Substitutions in a minibinder designed against PqqD

A phenylalanine on a strand of the target, flanked by aliphatic side chains and ringed by charged ones, marks the site considered here on bacterial coenzyme PQQ synthesis protein D (PqqD). The binder is a 76-residue miniprotein. All structures and binding outcomes below are predicted by computation, not measured.

Target sequence: MKLKDGLIYREEDSVIFDTEKGKLIELNESANEIIKRLNNKTKRQIIEELKCLYPDSLEEEIEKFFEEFISDARKEGIIYE

Starting binder: MSLEEKIRKKLKEAAKKFPDVTEEWVDIKSRIFARLLLEEYEEEGENVKPYIESIELKPLPFGRWVISIPALKDLQ

In silico complex, binder last:
Amino acid sequence: MKLKDGLIYREEDSVIFDTEKGKLIELNESANEIIKRLNNKTKRQIIEELKCLYPDSLEEEIEKFFEEFISDARKEGIIYE
Amino acid sequence: MSLEEKIRKKLKEAAKKFPDVTEEWVDIKSRIFARLLLEEYEEEGENVKPYIESIELKPLPFGRWVISIPALKDLQ
């Protein structure tokens, strides 16, 4: 899983800017935590870090959120694979 | 009218049908979007104001908004 080439990601603003499509996408907090790790960490590593960030959530709930987010992000054309 | 003010006006209009979008959100995102456009296009000597004809909001399944400027791709 990787960000589509050519996107502009600004972690401090929680936004992705797609200059080719003229779109600005605002990420909620948990989506931003996933996106900032996407290019340099595995799915397992990302989920383990999310467990540390959201200790009140079950691992299964975090995994479900991760998969739903990735599916939606793929539909929006911001990730490939 | 500054680029930020133009974007804010368009974004506020688009947000009217989304009651959970606050004026604070509009102000913040207008500033961010204007800054990004200036950084990306003023280096090349482009003026993006004429291309900001409309802005759309789209709710996402994870509660995020998409701002689309359909005419912007004509700069390329």
């Amino acid at each position: 899983m990787k960000l589509k080439d050519g996107l502009i990601y600004r972690e401090e603003d929680s936004v992705i800017f797609d200059t080719e499509k003229g779109k600005l996408i605002e990420l909620n907090e948990s989506a931003n935590e996933i996106i900032k790790r996407l290019n340099n960490k595995t799915k397992r590593q990302i989920i383990e870090e999310l467990k540390c960030l959201y200790p009140d959530s079950l691992e299964e709930e975090i995994e479900k959120f991760f998969e739903e987010f990735i599916s939606d992000a793929r539909k929006e054309g911001i990730i490939y694979e | 009218m500054s680029l930020e003010e133009k974007i804010r006006k368009k974004l506020k209009e688009a947000a009217k049908k989304f009651p959970d979008v606050t004026e604070e959100w509009v102000d913040i995102k207008s500033r961010i979007f204007a800054r990004l456009l200036l950084e990306e296009y003023e280096e090349e000597g482009e003026n993006v104001k004429p291309y900001i004809e409309s802005i759309e909001l789209k709710p996402l399944p994870f509660g995020r908004w998409v701002i689309s400027i359909p005419a912007l791709k004509d700069l390329q």

In the starting model, the binder's second helix covers target Val15, Phe17 and Leu24 and forms salt bridges with target Arg10, Asp13 and Glu26. Its second strand pairs with the target strand running from Gly22 to Glu26, while its first strand and the following loop reach target Phe69, Asp72 and Glu76. Each candidate is built on, and compared with, the best design so far, called the incumbent. Substitutions are always in the binder.

The first candidate changes isoleucine 32 to phenylalanine, and predicted binding deteriorates sharply. Ile32, in the second helix, rests against target Asp13 and Val15. With phenylalanine there is no reliable model of the complex, which suggests that the space suits a branched aliphatic group better than a ring.

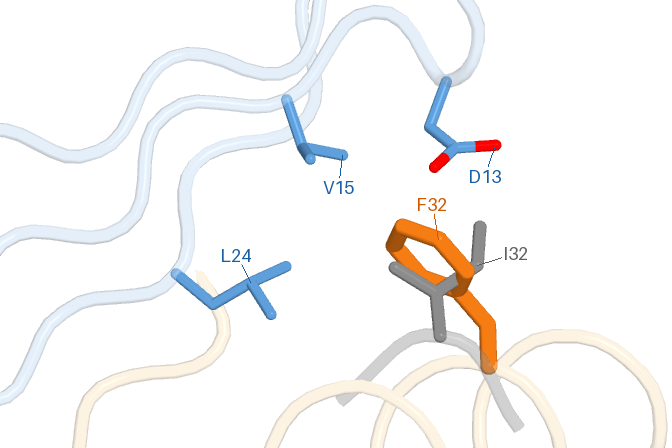
Isoleucine 32 to phenylalanine near target Asp13, Val15 and Leu24, with the old side chain in gray, the new one in orange and target residues in blue. The close-ups each come from a single predicted structure, whose polar contacts are dashed; the text goes by what most predictions agree on, which may be fewer bonds.

With arginine 64 to valine, leucine 72 to alanine and lysine 73 to leucine introduced together, predicted affinity falls. Arg64, on the second strand, lies along target Glu26, Leu27 and Asn28 and forms a salt bridge with Glu26. Valine touches Leu27 and Phe69 but cannot supply the charge. In the third helix, alanine gives up Leu72's faint contact with target Phe17 and Gly22, and Leu73 meets target Lys21. Binder Trp25 also loses its hydrogen bond to Glu26. No single substitution can be blamed.

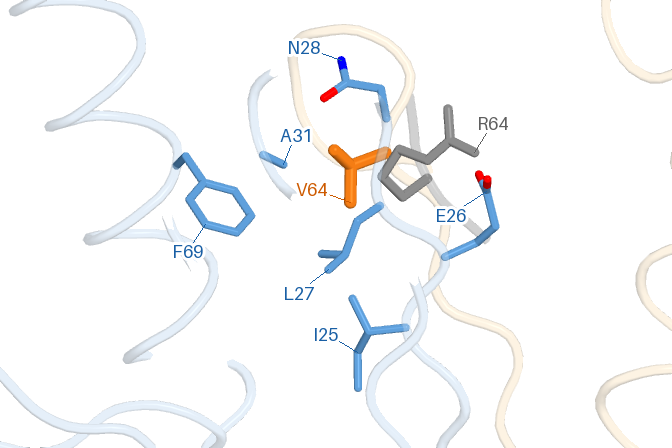
Arginine 64 to valine, with target Ile25, Glu26, Leu27, Asn28, Ala31 and Phe69.

Against the incumbent, tryptophan 65 to arginine likely loses on binding. Trp65, on the second strand, shares a main-chain hydrogen bond with target Glu26, whereas arginine only grazes target Leu24 and Ile25. Since either residue has the backbone atoms for that bond, the indole may help hold the strand in position.

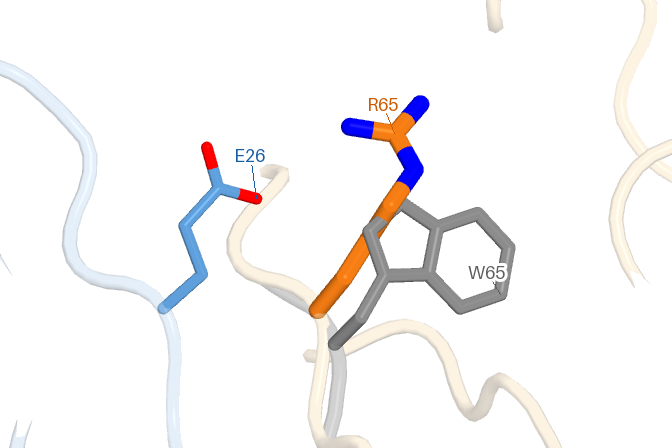
Tryptophan 65 to arginine beside target Glu26.

Tryptophan 25 to tyrosine is flagged as a predicted affinity loss. At this second-helix position, both rings lie against target Glu26 and hydrogen-bond to it. The contacts do not explain the difference, though the larger indole may fit better.

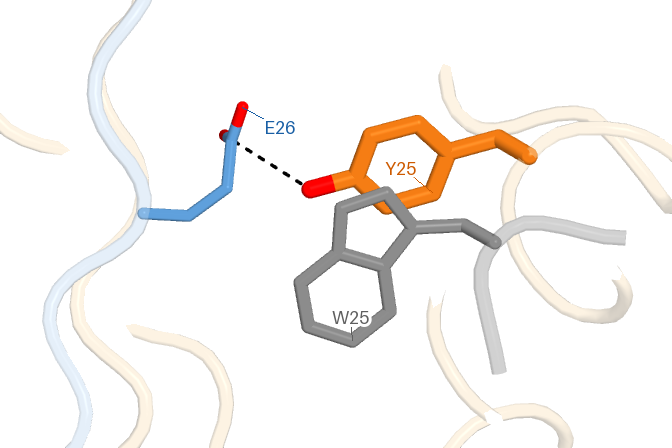
Tryptophan 25 to tyrosine beside target Glu26.

For phenylalanine 33 to asparagine, modelled binding deteriorates greatly. Phe33, in the second helix, presses on target Leu24, and the asparagine candidate yields no dependable docked structure. A small polar amide is probably a poor cover for this hydrophobic patch.

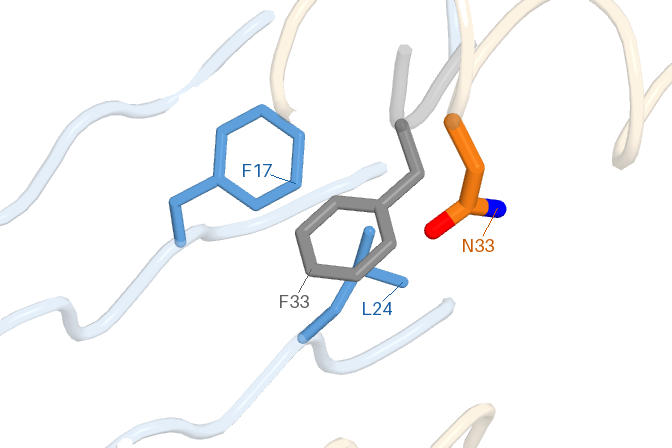
Phenylalanine 33 to asparagine, with target Phe17 and Leu24.

With glutamate 39 to tyrosine introduced, computed affinity falls. Glu39, further along the same helix, forms a salt bridge with target Arg10. Tyrosine finds no lasting partner, and binder Leu37 loses touch with target Phe17. The negative charge appears to help anchor this end of the helix.

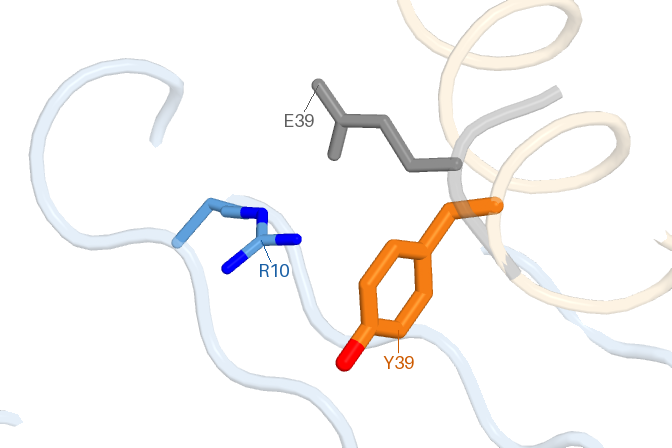
Glutamate 39 to tyrosine beside target Arg10.

Against the incumbent, lysine 29 to leucine likely wins on binding. Lys29, in the second helix, lies against target Glu26 and forms a salt bridge with it. Leucine only brushes Val15, Leu24 and Glu26, but binder Arg64 gains a main-chain hydrogen bond to Glu26. A nonpolar residue may suit the edge of the hydrophobic patch, particularly as Glu26 has other partners. Leu29 is carried forward.

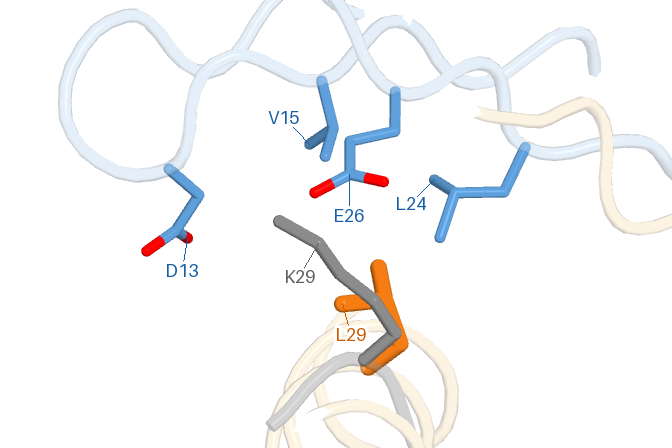
Lysine 29 to leucine, with target Asp13, Val15, Leu24 and Glu26.

Tyrosine 41 to threonine is flagged as a large predicted loss. Tyr41, late in the second helix, only lightly touches target Phe17 and Thr19, and threonine keeps no stable contact. Binder Leu72 also leaves target Gly22, among other shifts. The penalty is more than such light contact suggests, so the ring may also support the binder's own fold.

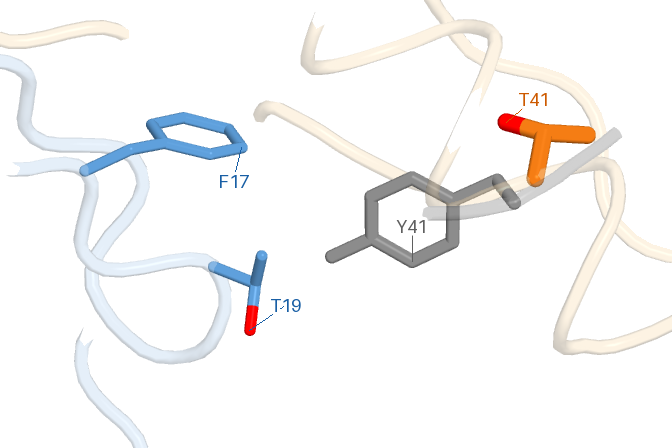
Tyrosine 41 to threonine, with target Phe17 and Thr19.

For tryptophan 25 to lysine, predicted binding deteriorates sharply. Lysine trades the ring contact and hydrogen bond with target Glu26 for a salt bridge, and the main-chain bond between binder Arg64 and Glu26 disappears. Taken with the milder loss for tyrosine, this implies that aromatic bulk matters more here than complementary charge.

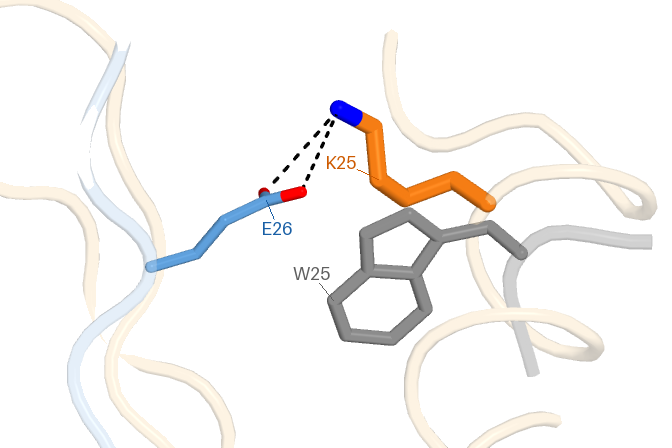
Tryptophan 25 to lysine beside target Glu26.

With lysine 73 to leucine introduced on its own, expected affinity falls. In the incumbent, this third-helix lysine lies against target Lys21. Leucine makes no persistent contact, and binder Glu40 loses contact with target Phe17. A long, flexible side chain may be better suited to this polar rim.

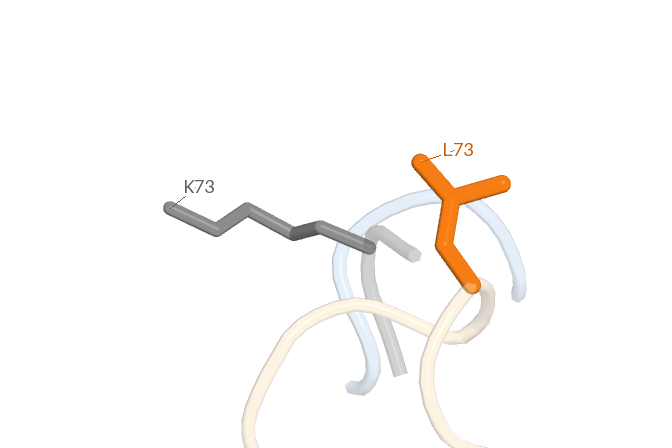
Lysine 73 to leucine, with the old binder laid onto the new pose and no target residue near enough to draw.

Against the incumbent, the combination of glutamate 46 to isoleucine, lysine 58 to arginine and phenylalanine 62 to glycine likely wins on binding. Loop position 46 has no consistent target contact before or after. On the first strand, Arg58 keeps the lysine's salt bridge to target Glu76, although it approaches the like-charged Lys23. Phe62, in the loop between the strands, touches target Leu27, Phe69, Asp72, Ala73, Glu76 and Ile78 and hydrogen-bonds to Asn28 through its backbone; glycine merely skims Asn28.

Nearby, binder Arg64 loses its salt bridge and main-chain bond with Glu26, but its side chain now bonds to that residue's backbone and meets Leu27. Trp65 gains a backbone hydrogen bond to Glu26. Glycine may let the turn settle more comfortably, but none of the substitutions is tested alone. All three are carried forward.

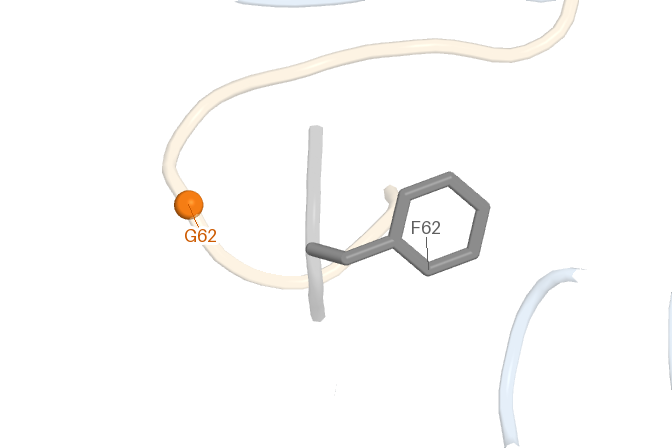
Phenylalanine 62 to glycine, with the old binder laid onto the new pose and no target residue near enough to draw.

Tyrosine 41 to valine is flagged as a predicted affinity loss. Valine preserves the contact that tyrosine now makes with target Phe17, but binder Leu72 loses its own. The penalty is milder than for threonine, albeit on a different incumbent, consistent with a preference for both size and nonpolar surface.

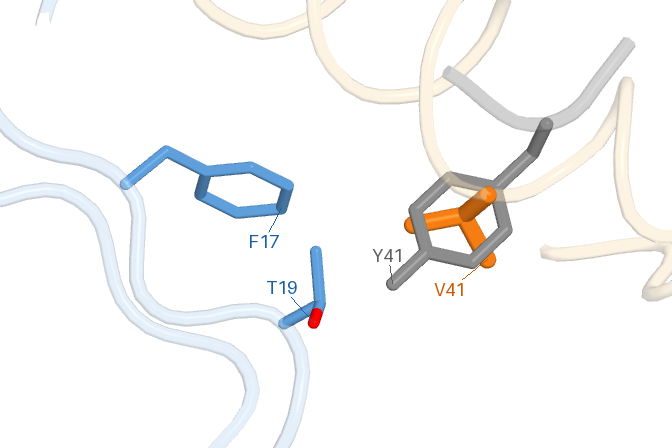
Tyrosine 41 to valine, with target Phe17 and Thr19.

For phenylalanine 33 to tyrosine, computed binding deteriorates greatly. The ring still meets target Phe17 and Leu24, and the added hydroxyl bonds to the backbone of target Gly22, as does binder Tyr41. However, binder Ile69 loses its main-chain bond to Gly22, and Leu72 and Lys73 lose their contacts with Phe17 and Lys21. The new hydrogen bonds seem to come at the expense of strand pairing.

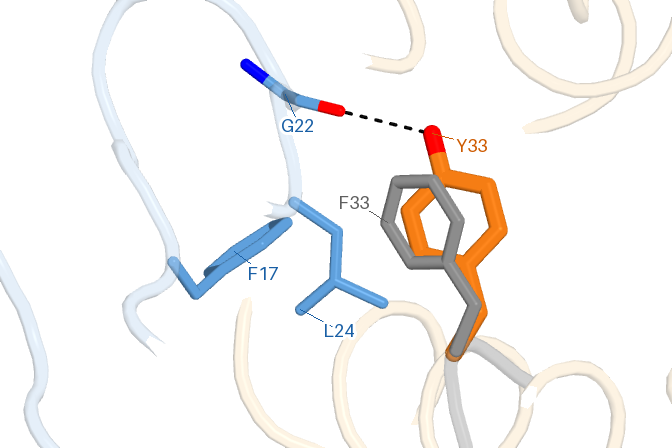
Phenylalanine 33 to tyrosine, with target Phe17, Gly22 and Leu24.

With glutamate 40 to aspartate introduced, predicted affinity holds about steady. At this second-helix position, either acid touches target Ile8 and forms a salt bridge with target Arg10, so the shorter reach appears sufficient. The incumbent keeps Glu40.

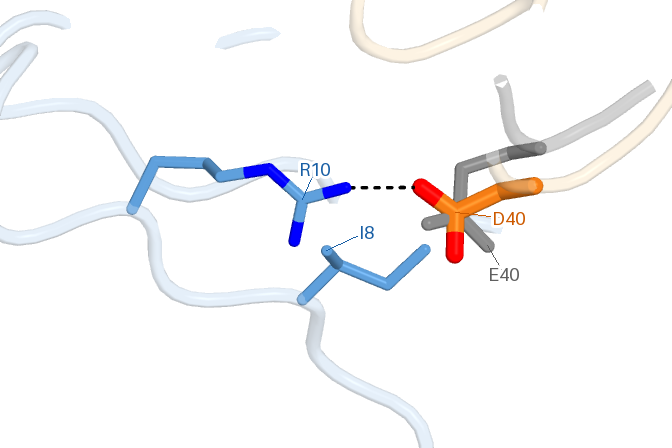
Glutamate 40 to aspartate, with target Ile8 and Arg10.

Against the incumbent, phenylalanine 33 to lysine likely loses on binding, by a wide margin. The ring's contacts with target Phe17 and Leu24 give way to a complex that cannot be modelled with confidence. As with asparagine and tyrosine, a polar group seems poorly tolerated at this position.

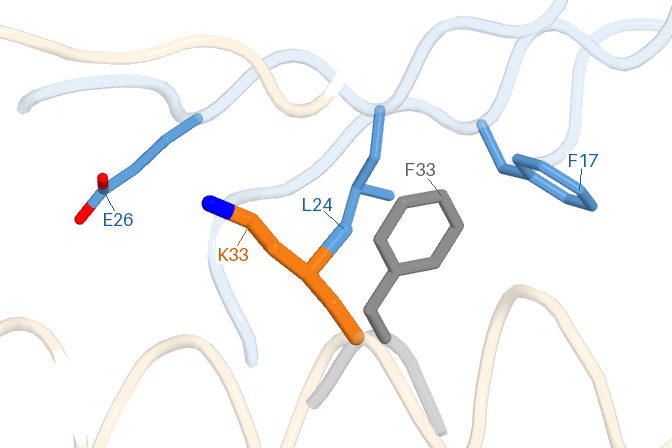
Phenylalanine 33 to lysine, with target Phe17, Leu24 and Glu26.

Proline 61 to serine is flagged as a predicted affinity gain. Pro61, on the first strand, simply rests against target Asp72. Serine hydrogen-bonds to Asp72 through both backbone and side chain, while binder Leu60 gains contact with Asp72 and Val66 with Glu76. The benefit plausibly comes from the amide hydrogen and hydroxyl that proline lacks. Ser61 is retained.

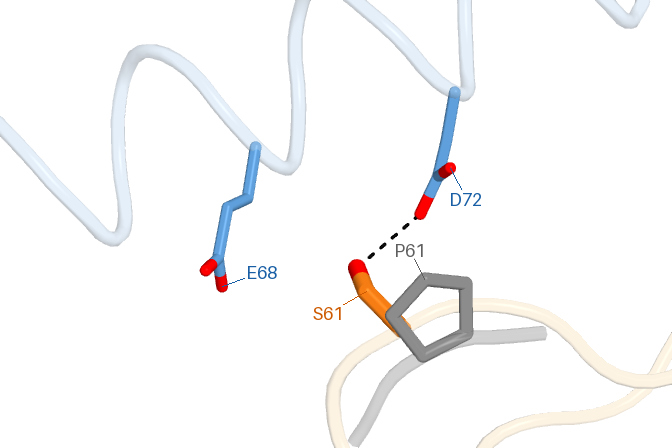
Proline 61 to serine, with target Glu68 and Asp72.

The best design overall carries Leu29, Ile46, Arg58, Ser61 and Gly62. It is predicted to bind far better than the start, with a confidently modelled interface.

Final binder: MSLEEKIRKKLKEAAKKFPDVTEEWVDILSRIFARLLLEEYEEEGINVKPYIESIELRPLSGGRWVISIPALKDLQ

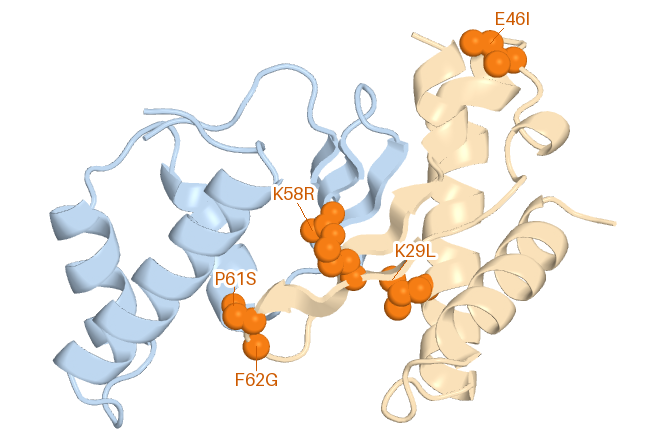
The final complex, with the target in pale blue, the binder in pale orange and side chains that differ from the start as orange spheres.

The predictions favor a binder that covers target Val15, Phe17 and Leu24 with well-fitted, largely nonpolar side chains: isoleucine at 32, phenylalanine at 33, leucines at 29, 36 and 37, and the tyrosine ring at 41. They also favor intact main-chain pairing from binder Trp65, Ile67 and Ile69 to target Glu26, Leu24 and Gly22. Around this core, the preferred models place tryptophan at 25 against Glu26, acids at 39 and 40 facing Arg10, serine at 61 donating hydrogen bonds to Asp72, and lysine at 73 beside Lys21. Arginines at 35, 58 and 64 pair with target Asp13, Glu76 and Asp72, though none is tested in isolation, and a large side chain at 62 appears dispensable. The predictions disfavor polar groups at 33, an aromatic ring at 32, small residues at 41, loss of the acid at 39, and replacement of either tryptophan at 25 or 65.